Mutating a minibinder against 3-aminobutyryl-CoA ammonia lyase

The target is 3-aminobutyryl-CoA ammonia lyase from Actinomycetes.

Target sequence: MFDLRSADDEAMIRLRLAPSDARYAGGLVPGSKAMEIFADLETELALREGGDEGLCAAYESVQFTAPLRVGDFVEGVARVVSSGRRSRRIEARIYKVLGVDEHGARIDLPEPVLAATAVATVVVGTLETVSA

Starting binder sequence: GKVIVEVTEDENTIEIFIELVDDDGNLLYGVAAFRFRGQYWVIVAEKKDGKFKYAAKVFKDKEDFKKAVAALEEFLRERS

All structures and outcomes here are computational predictions, and none has been tested experimentally.

Step 1 mutates the binder with F52R/Y54F and is predicted to be strongly deleterious. Both sites lie on strand 5, where F52 rests against target L28 and P67, and Y54 against target F64. The variant has no reliable docked pose. Putting a charge on this nonpolar patch is a plausible cause, though the mutations are not tested separately. The starting design remains the parent sequence.

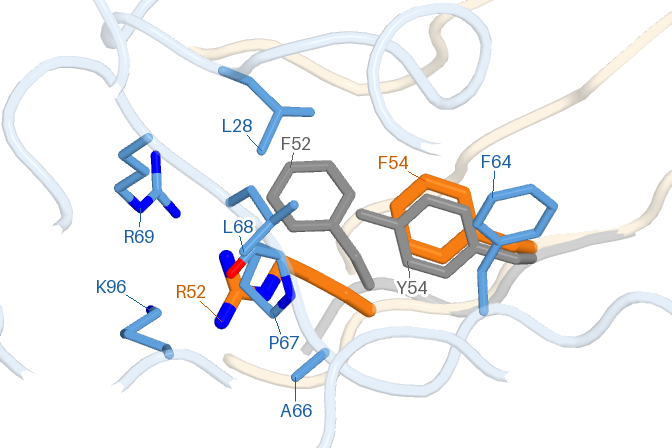
F52R/Y54F overlaid on the parent's pose near target L28, F64 and P67, with old side chains gray, new ones orange and target residues blue. Throughout, dashed lines are the polar contacts of just the one model drawn; only those that persist from model to model count as bonds in the text.

Step 2, E19Q/K51E, is predicted to boost binding and becomes the parent sequence. On binder strand 2, E19 lies against target Y24 and hydrogen-bonds to the backbone of A25. Glutamine keeps both interactions and also bonds to the backbone of target R23, perhaps because its amide can donate hydrogen bonds as well as accept them. Binder position 51 makes no consistent contact either way, so Q19 is the likelier contributor. Meanwhile, binder F36 trades target E36 for Y59.

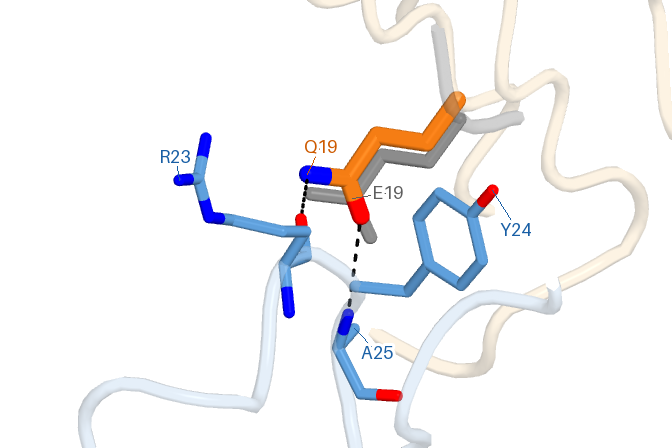
E19Q beside target R23, Y24 and A25.

Step 3 tries V31A/A32F, and predicted binding falls sharply. These strand 3 residues both hydrogen-bond to target Y24 through the backbone, and the variant no longer docks convincingly. Side-chain swaps need not break such bonds, but a phenyl ring may crowd this close approach, or losing the valine may weaken the strand. The pair is dropped.

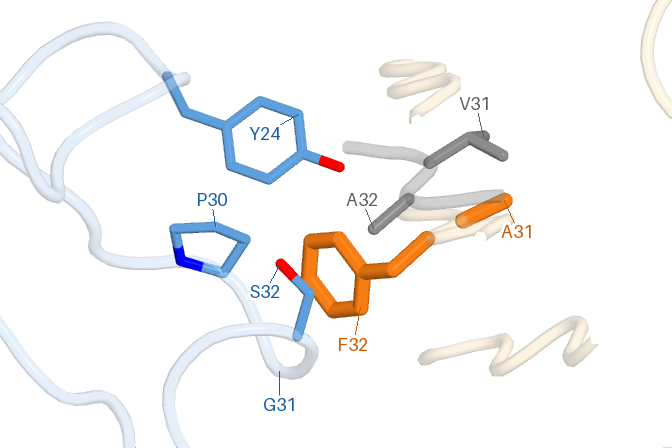
V31A/A32F near target Y24, P30, G31 and S32.

In step 4, L27F/G30H is predicted to be highly deleterious. The binder's loop residue L27 sits against target Y24 and L28, while its G30, on strand 3, only grazes Y24. With rings at both sites, no dependable pose emerges, which may mean there is too little room around Y24. The parent sequence stays.

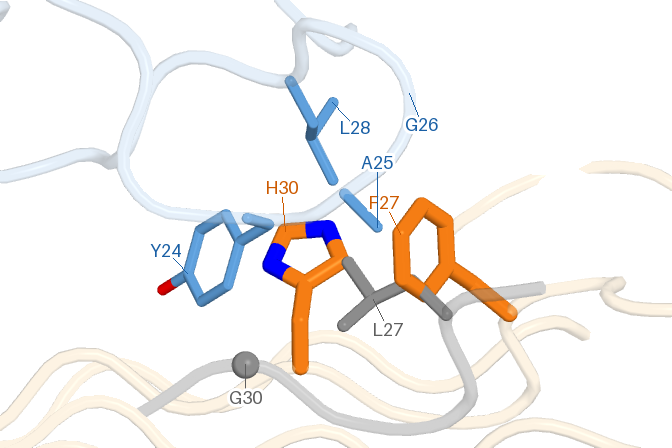
L27F/G30H near target Y24, A25 and L28.

Step 5, F17Y/G30A/R37K, is predicted to be beneficial. On binder strand 2, tyrosine preserves the phenylalanine's packing against target R23, Y24 and P30 and adds a hydrogen bond to target S32. Binder A30 now packs against Y24, which glycine hardly reached. In the binder loop, K37 still touches target A39 but gives up the arginine's contact with A57 and its salt bridge to E42. Binder E6 also loses its salt bridge to target R23, F52 leaves target L28, and F36 regains target E36. The added hydroxyl and methyl plausibly outweigh the losses, but neither is isolated. All three mutations carry forward.

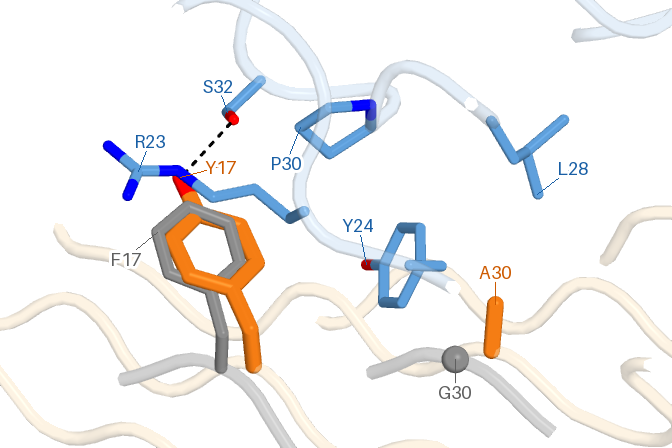
F17Y/G30A with target R23, Y24, P30 and S32.

With N12D/W41L, step 6 is predicted to boost binding. Binder loop position 12 has no lasting contact before or after. On strand 4, W41 spans target M35, Y59 and V62, whereas leucine touches only M35. Elsewhere, binder E6 recovers its salt bridge to target R23, F34 reaches target G31, and Q39 hydrogen-bonds to the backbone of target Y59. The smaller side chain may let its neighbours settle closer, although D12 could also contribute. This is the new parent sequence.

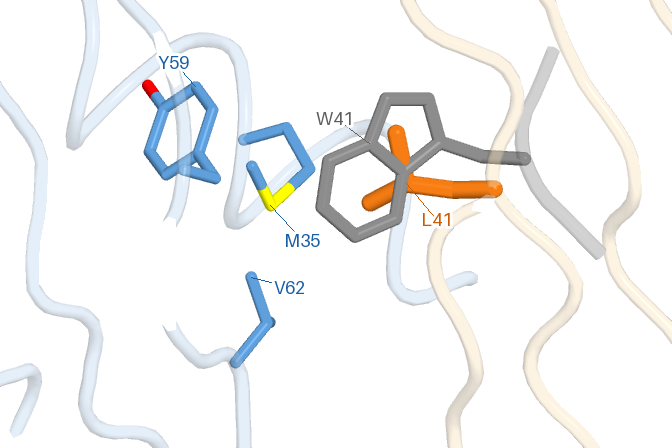
W41L facing target M35, Y59 and V62.

Step 7, Q19E/A30N/L41I, is predicted to diminish binding severely and is discarded. The binder gives up the amide that bonds to the target backbone at R23 and A25, replaces the methyl against target Y24 with a larger polar group, and puts a beta-branched residue at target M35. No credible complex results, and any of the three could be involved.

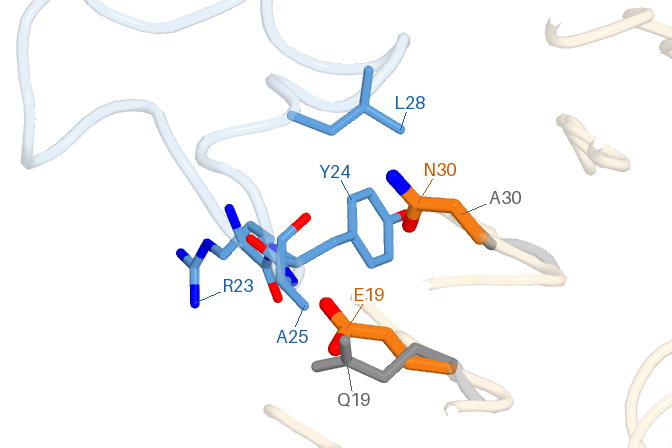
Q19E/A30N from this step, overlaid on the parent's pose near target R23, Y24 and A25.

Step 8 introduces Y17T/V31M, which is predicted to be strongly deleterious. Binder T17 reaches only target Y24, losing the tyrosine's packing on R23 and P30 and its hydrogen bond to S32. The salt bridge from binder E6 to target R23 goes too. Since binder M31 keeps its backbone bond to Y24, the missing ring is the more likely explanation. Neither mutation is kept.

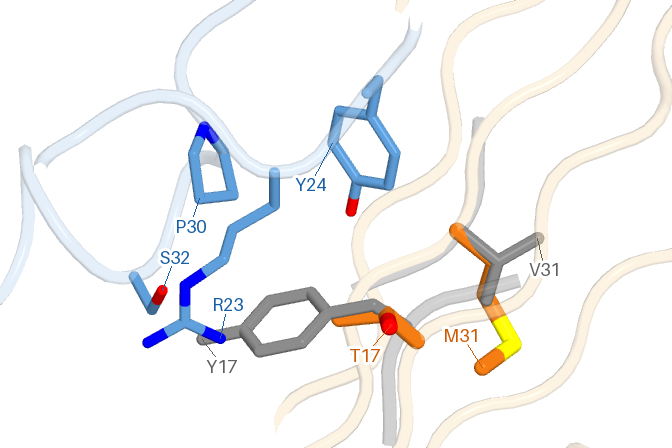
Y17T/V31M with target R23, Y24, P30 and S32.

Step 9, A32D/Y54F, is predicted to be neutral. Where alanine made a backbone bond to target Y24, binder D32 hydrogen-bonds to Y24 and the backbone of target G31, and packs against Y24 and P30. Binder F54 adds target T65 and A66 to the tyrosine's F64 and P67, and F52 gains target L28 and P67. The extra contacts bring no clear gain, possibly because burying a carboxylate has an offsetting cost. The parent sequence is unchanged.

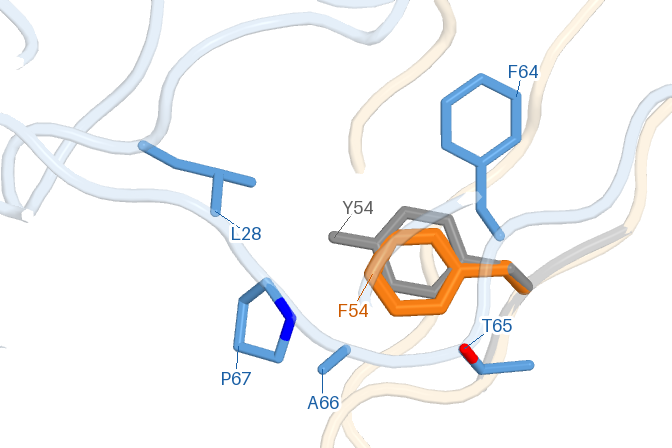
Y54F beside target F64, T65, A66 and P67.

For step 10, F36V/Q39I/L41V, the prediction is a large loss of binding. Binder F36, on strand 3, covers target M35, E36, A39 and Y59, but valine only brushes M35 and A39. On strand 4, binder I39 touches target Y59 without the glutamine's hydrogen bond or its contact with A58, and V41 scarcely reaches M35. The binder shifts, and its E6, F34 and Y54 lose contacts. The shorter side chains probably leave the target helix around M35 poorly covered, and the set is dropped.

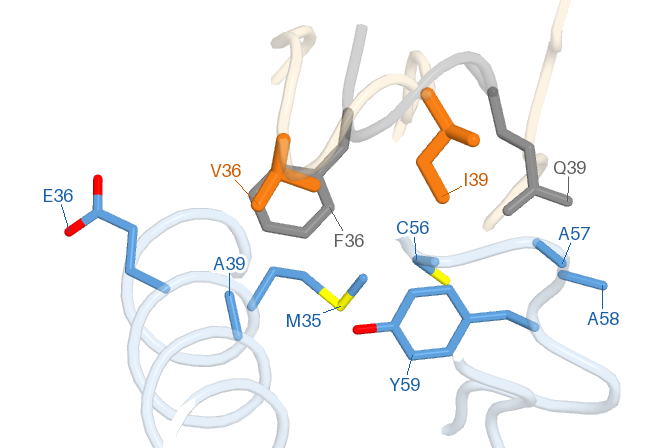
F36V/Q39I near target M35, E36, A39, A58 and Y59.

Step 11 is Q19L/L27I, predicted to be highly deleterious. Leucine at binder position 19 cannot make the glutamine's hydrogen bonds to target R23 and A25, and isoleucine reshapes the side chain that meets target Y24 and L28. The variant has no trustworthy pose and is not kept. Leaving those backbone groups without a polar partner is a reasonable suspect.

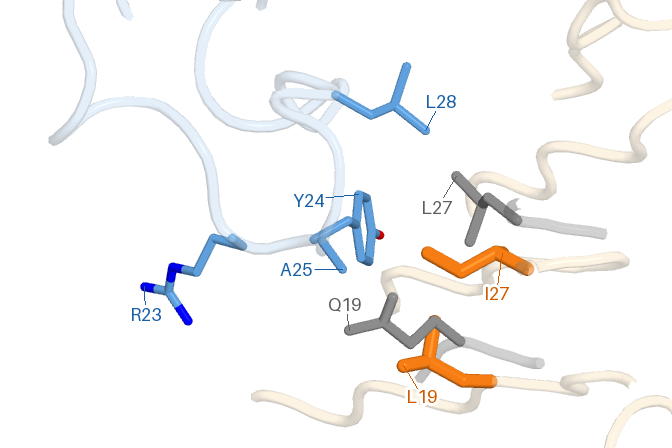
Q19L/L27I near target R23, Y24, A25 and L28.

Step 12, F36K/Q39W, is predicted to diminish binding greatly, so the parent sequence stands. A charged chain replaces the binder ring lying on target M35 and A39, and a bulky indole replaces the glutamine beside target A58 and Y59. Docking becomes unreliable. Lysine might seem a good match for target E36, but the surrounding surface is largely nonpolar and probably suits the ring better.

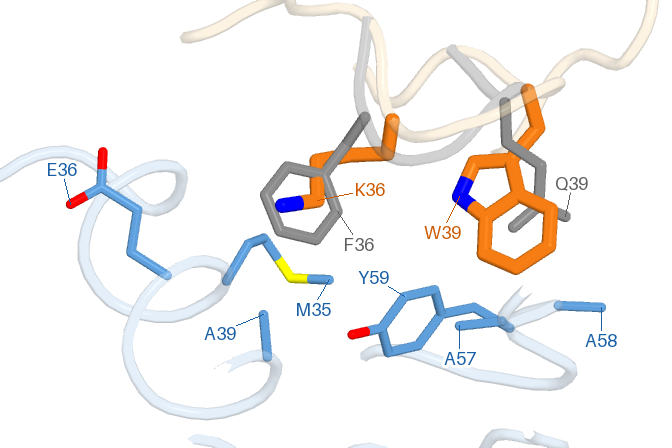
F36K/Q39W overlaid on the parent's pose near target M35, E36, A39 and Y59.

In step 13, Q19E/A32E is predicted to be strongly deleterious and is set aside. Both binder positions contact target Y24 in the parent sequence, and with two carboxylates there the model finds no convincing arrangement. The starting design docked with E19, so suspicion falls more on E32 or the combination. Glutamate may be too long for a site that tolerated aspartate.

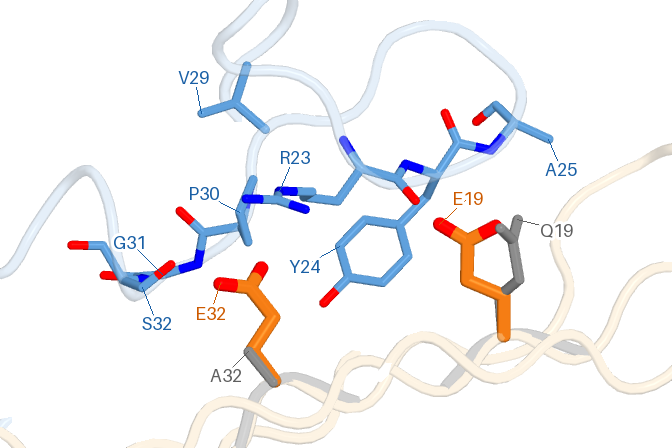
Q19E/A32E overlaid on the parent's pose near target R23, Y24, P30 and G31.

Step 14 makes Y17D/I18Y, and predicted binding drops steeply. Binder D17 forms a salt bridge with target R23 and both touches and hydrogen-bonds to Y24, but it abandons P30 and S32. Its strand 2 neighbour at position 18 only skims Y24 as either residue. The binder also loses the E6 salt bridge, the A32 backbone bond and F34's contact with target G31. A charge pair apparently cannot replace the ring, though Y18 may share the blame. Neither is carried forward.

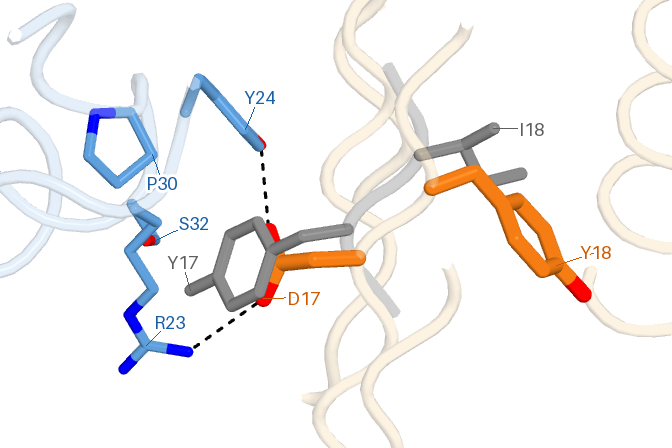
Y17D/I18Y with target R23, Y24, P30 and S32.

Step 15, A32R/Y54F, is predicted to be severely deleterious and is discarded. The parent sequence has binder A32 bonded to target Y24 and binder Y54 on target F64 and P67, while this variant has no reliable pose. It differs from the neutral step 9 only in having arginine for aspartate, which points to R32. Its length, or its positive charge near target R23, may be the problem.

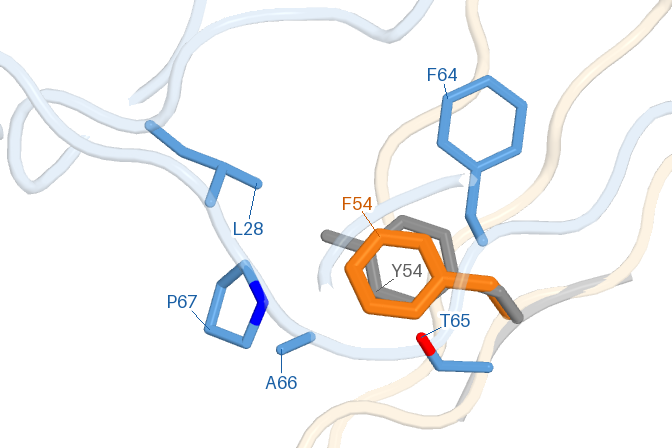
Y54F from this step, overlaid on the parent's pose near target F64, A66 and P67.

Step 16, L41D/A56M, is predicted to diminish binding heavily. Binder L41 rests on target M35, and A56, on strand 5, meets target F64. Aspartate puts a charge against the methionine, while the new methionine adds bulk where a methyl already reaches. Either could explain why no dependable complex appears, and the pair is dropped.

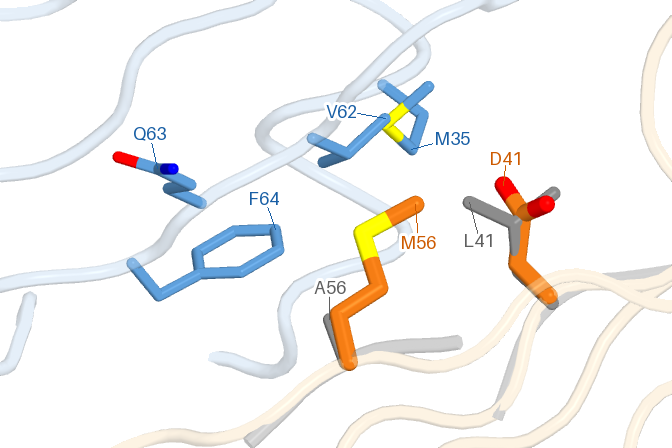
L41D/A56M overlaid on the parent's pose near target M35, V62 and F64.

The best design overall comes from step 6 and carries N12D/F17Y/E19Q/G30A/R37K/W41L/K51E. It is predicted to bind far better than the starting design, with a confidently modelled interface.

Final binder sequence: GKVIVEVTEDEDTIEIYIQLVDDDGNLLYAVAAFRFKGQYLVIVAEKKDGEFKYAAKVFKDKEDFKKAVAALEEFLRERS

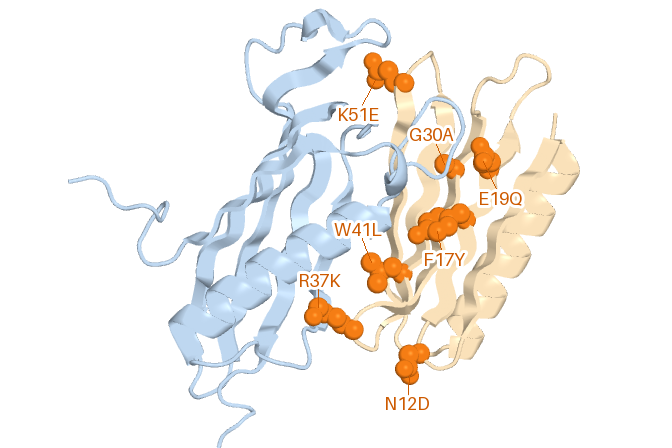
The final complex, with the target pale blue, the binder pale orange and side chains that differ from the start as orange spheres.

The predictions favor a binder that fits closely around the target's R23 to A25 loop. That means an aromatic ring at binder position 17, with tyrosine also reaching target S32, glutamine at 19 for the target backbone, leucine at 27 and alanine at 30. Binder positions 31 and 32 supply backbone bonds to target Y24, and 32 should stay short: alanine or aspartate is tolerated, whereas every variant with a larger residue there fares badly. Binder E6 and E15 pair with target R23 in the final model.

Along the target helix around M35, the predictions favor binder F34, F36 and L41, with Q39 bonding to the backbone of target Y59. Binder I43, Y54 and A56 provide nonpolar cover for target F64. Most mutations were tested in groups, so individual preferences remain inferences. The changes to avoid appear to be removing the rings at binder positions 17 and 36, crowding target Y24, and placing charges at binder positions 36, 41 or 52, which face mostly nonpolar surface.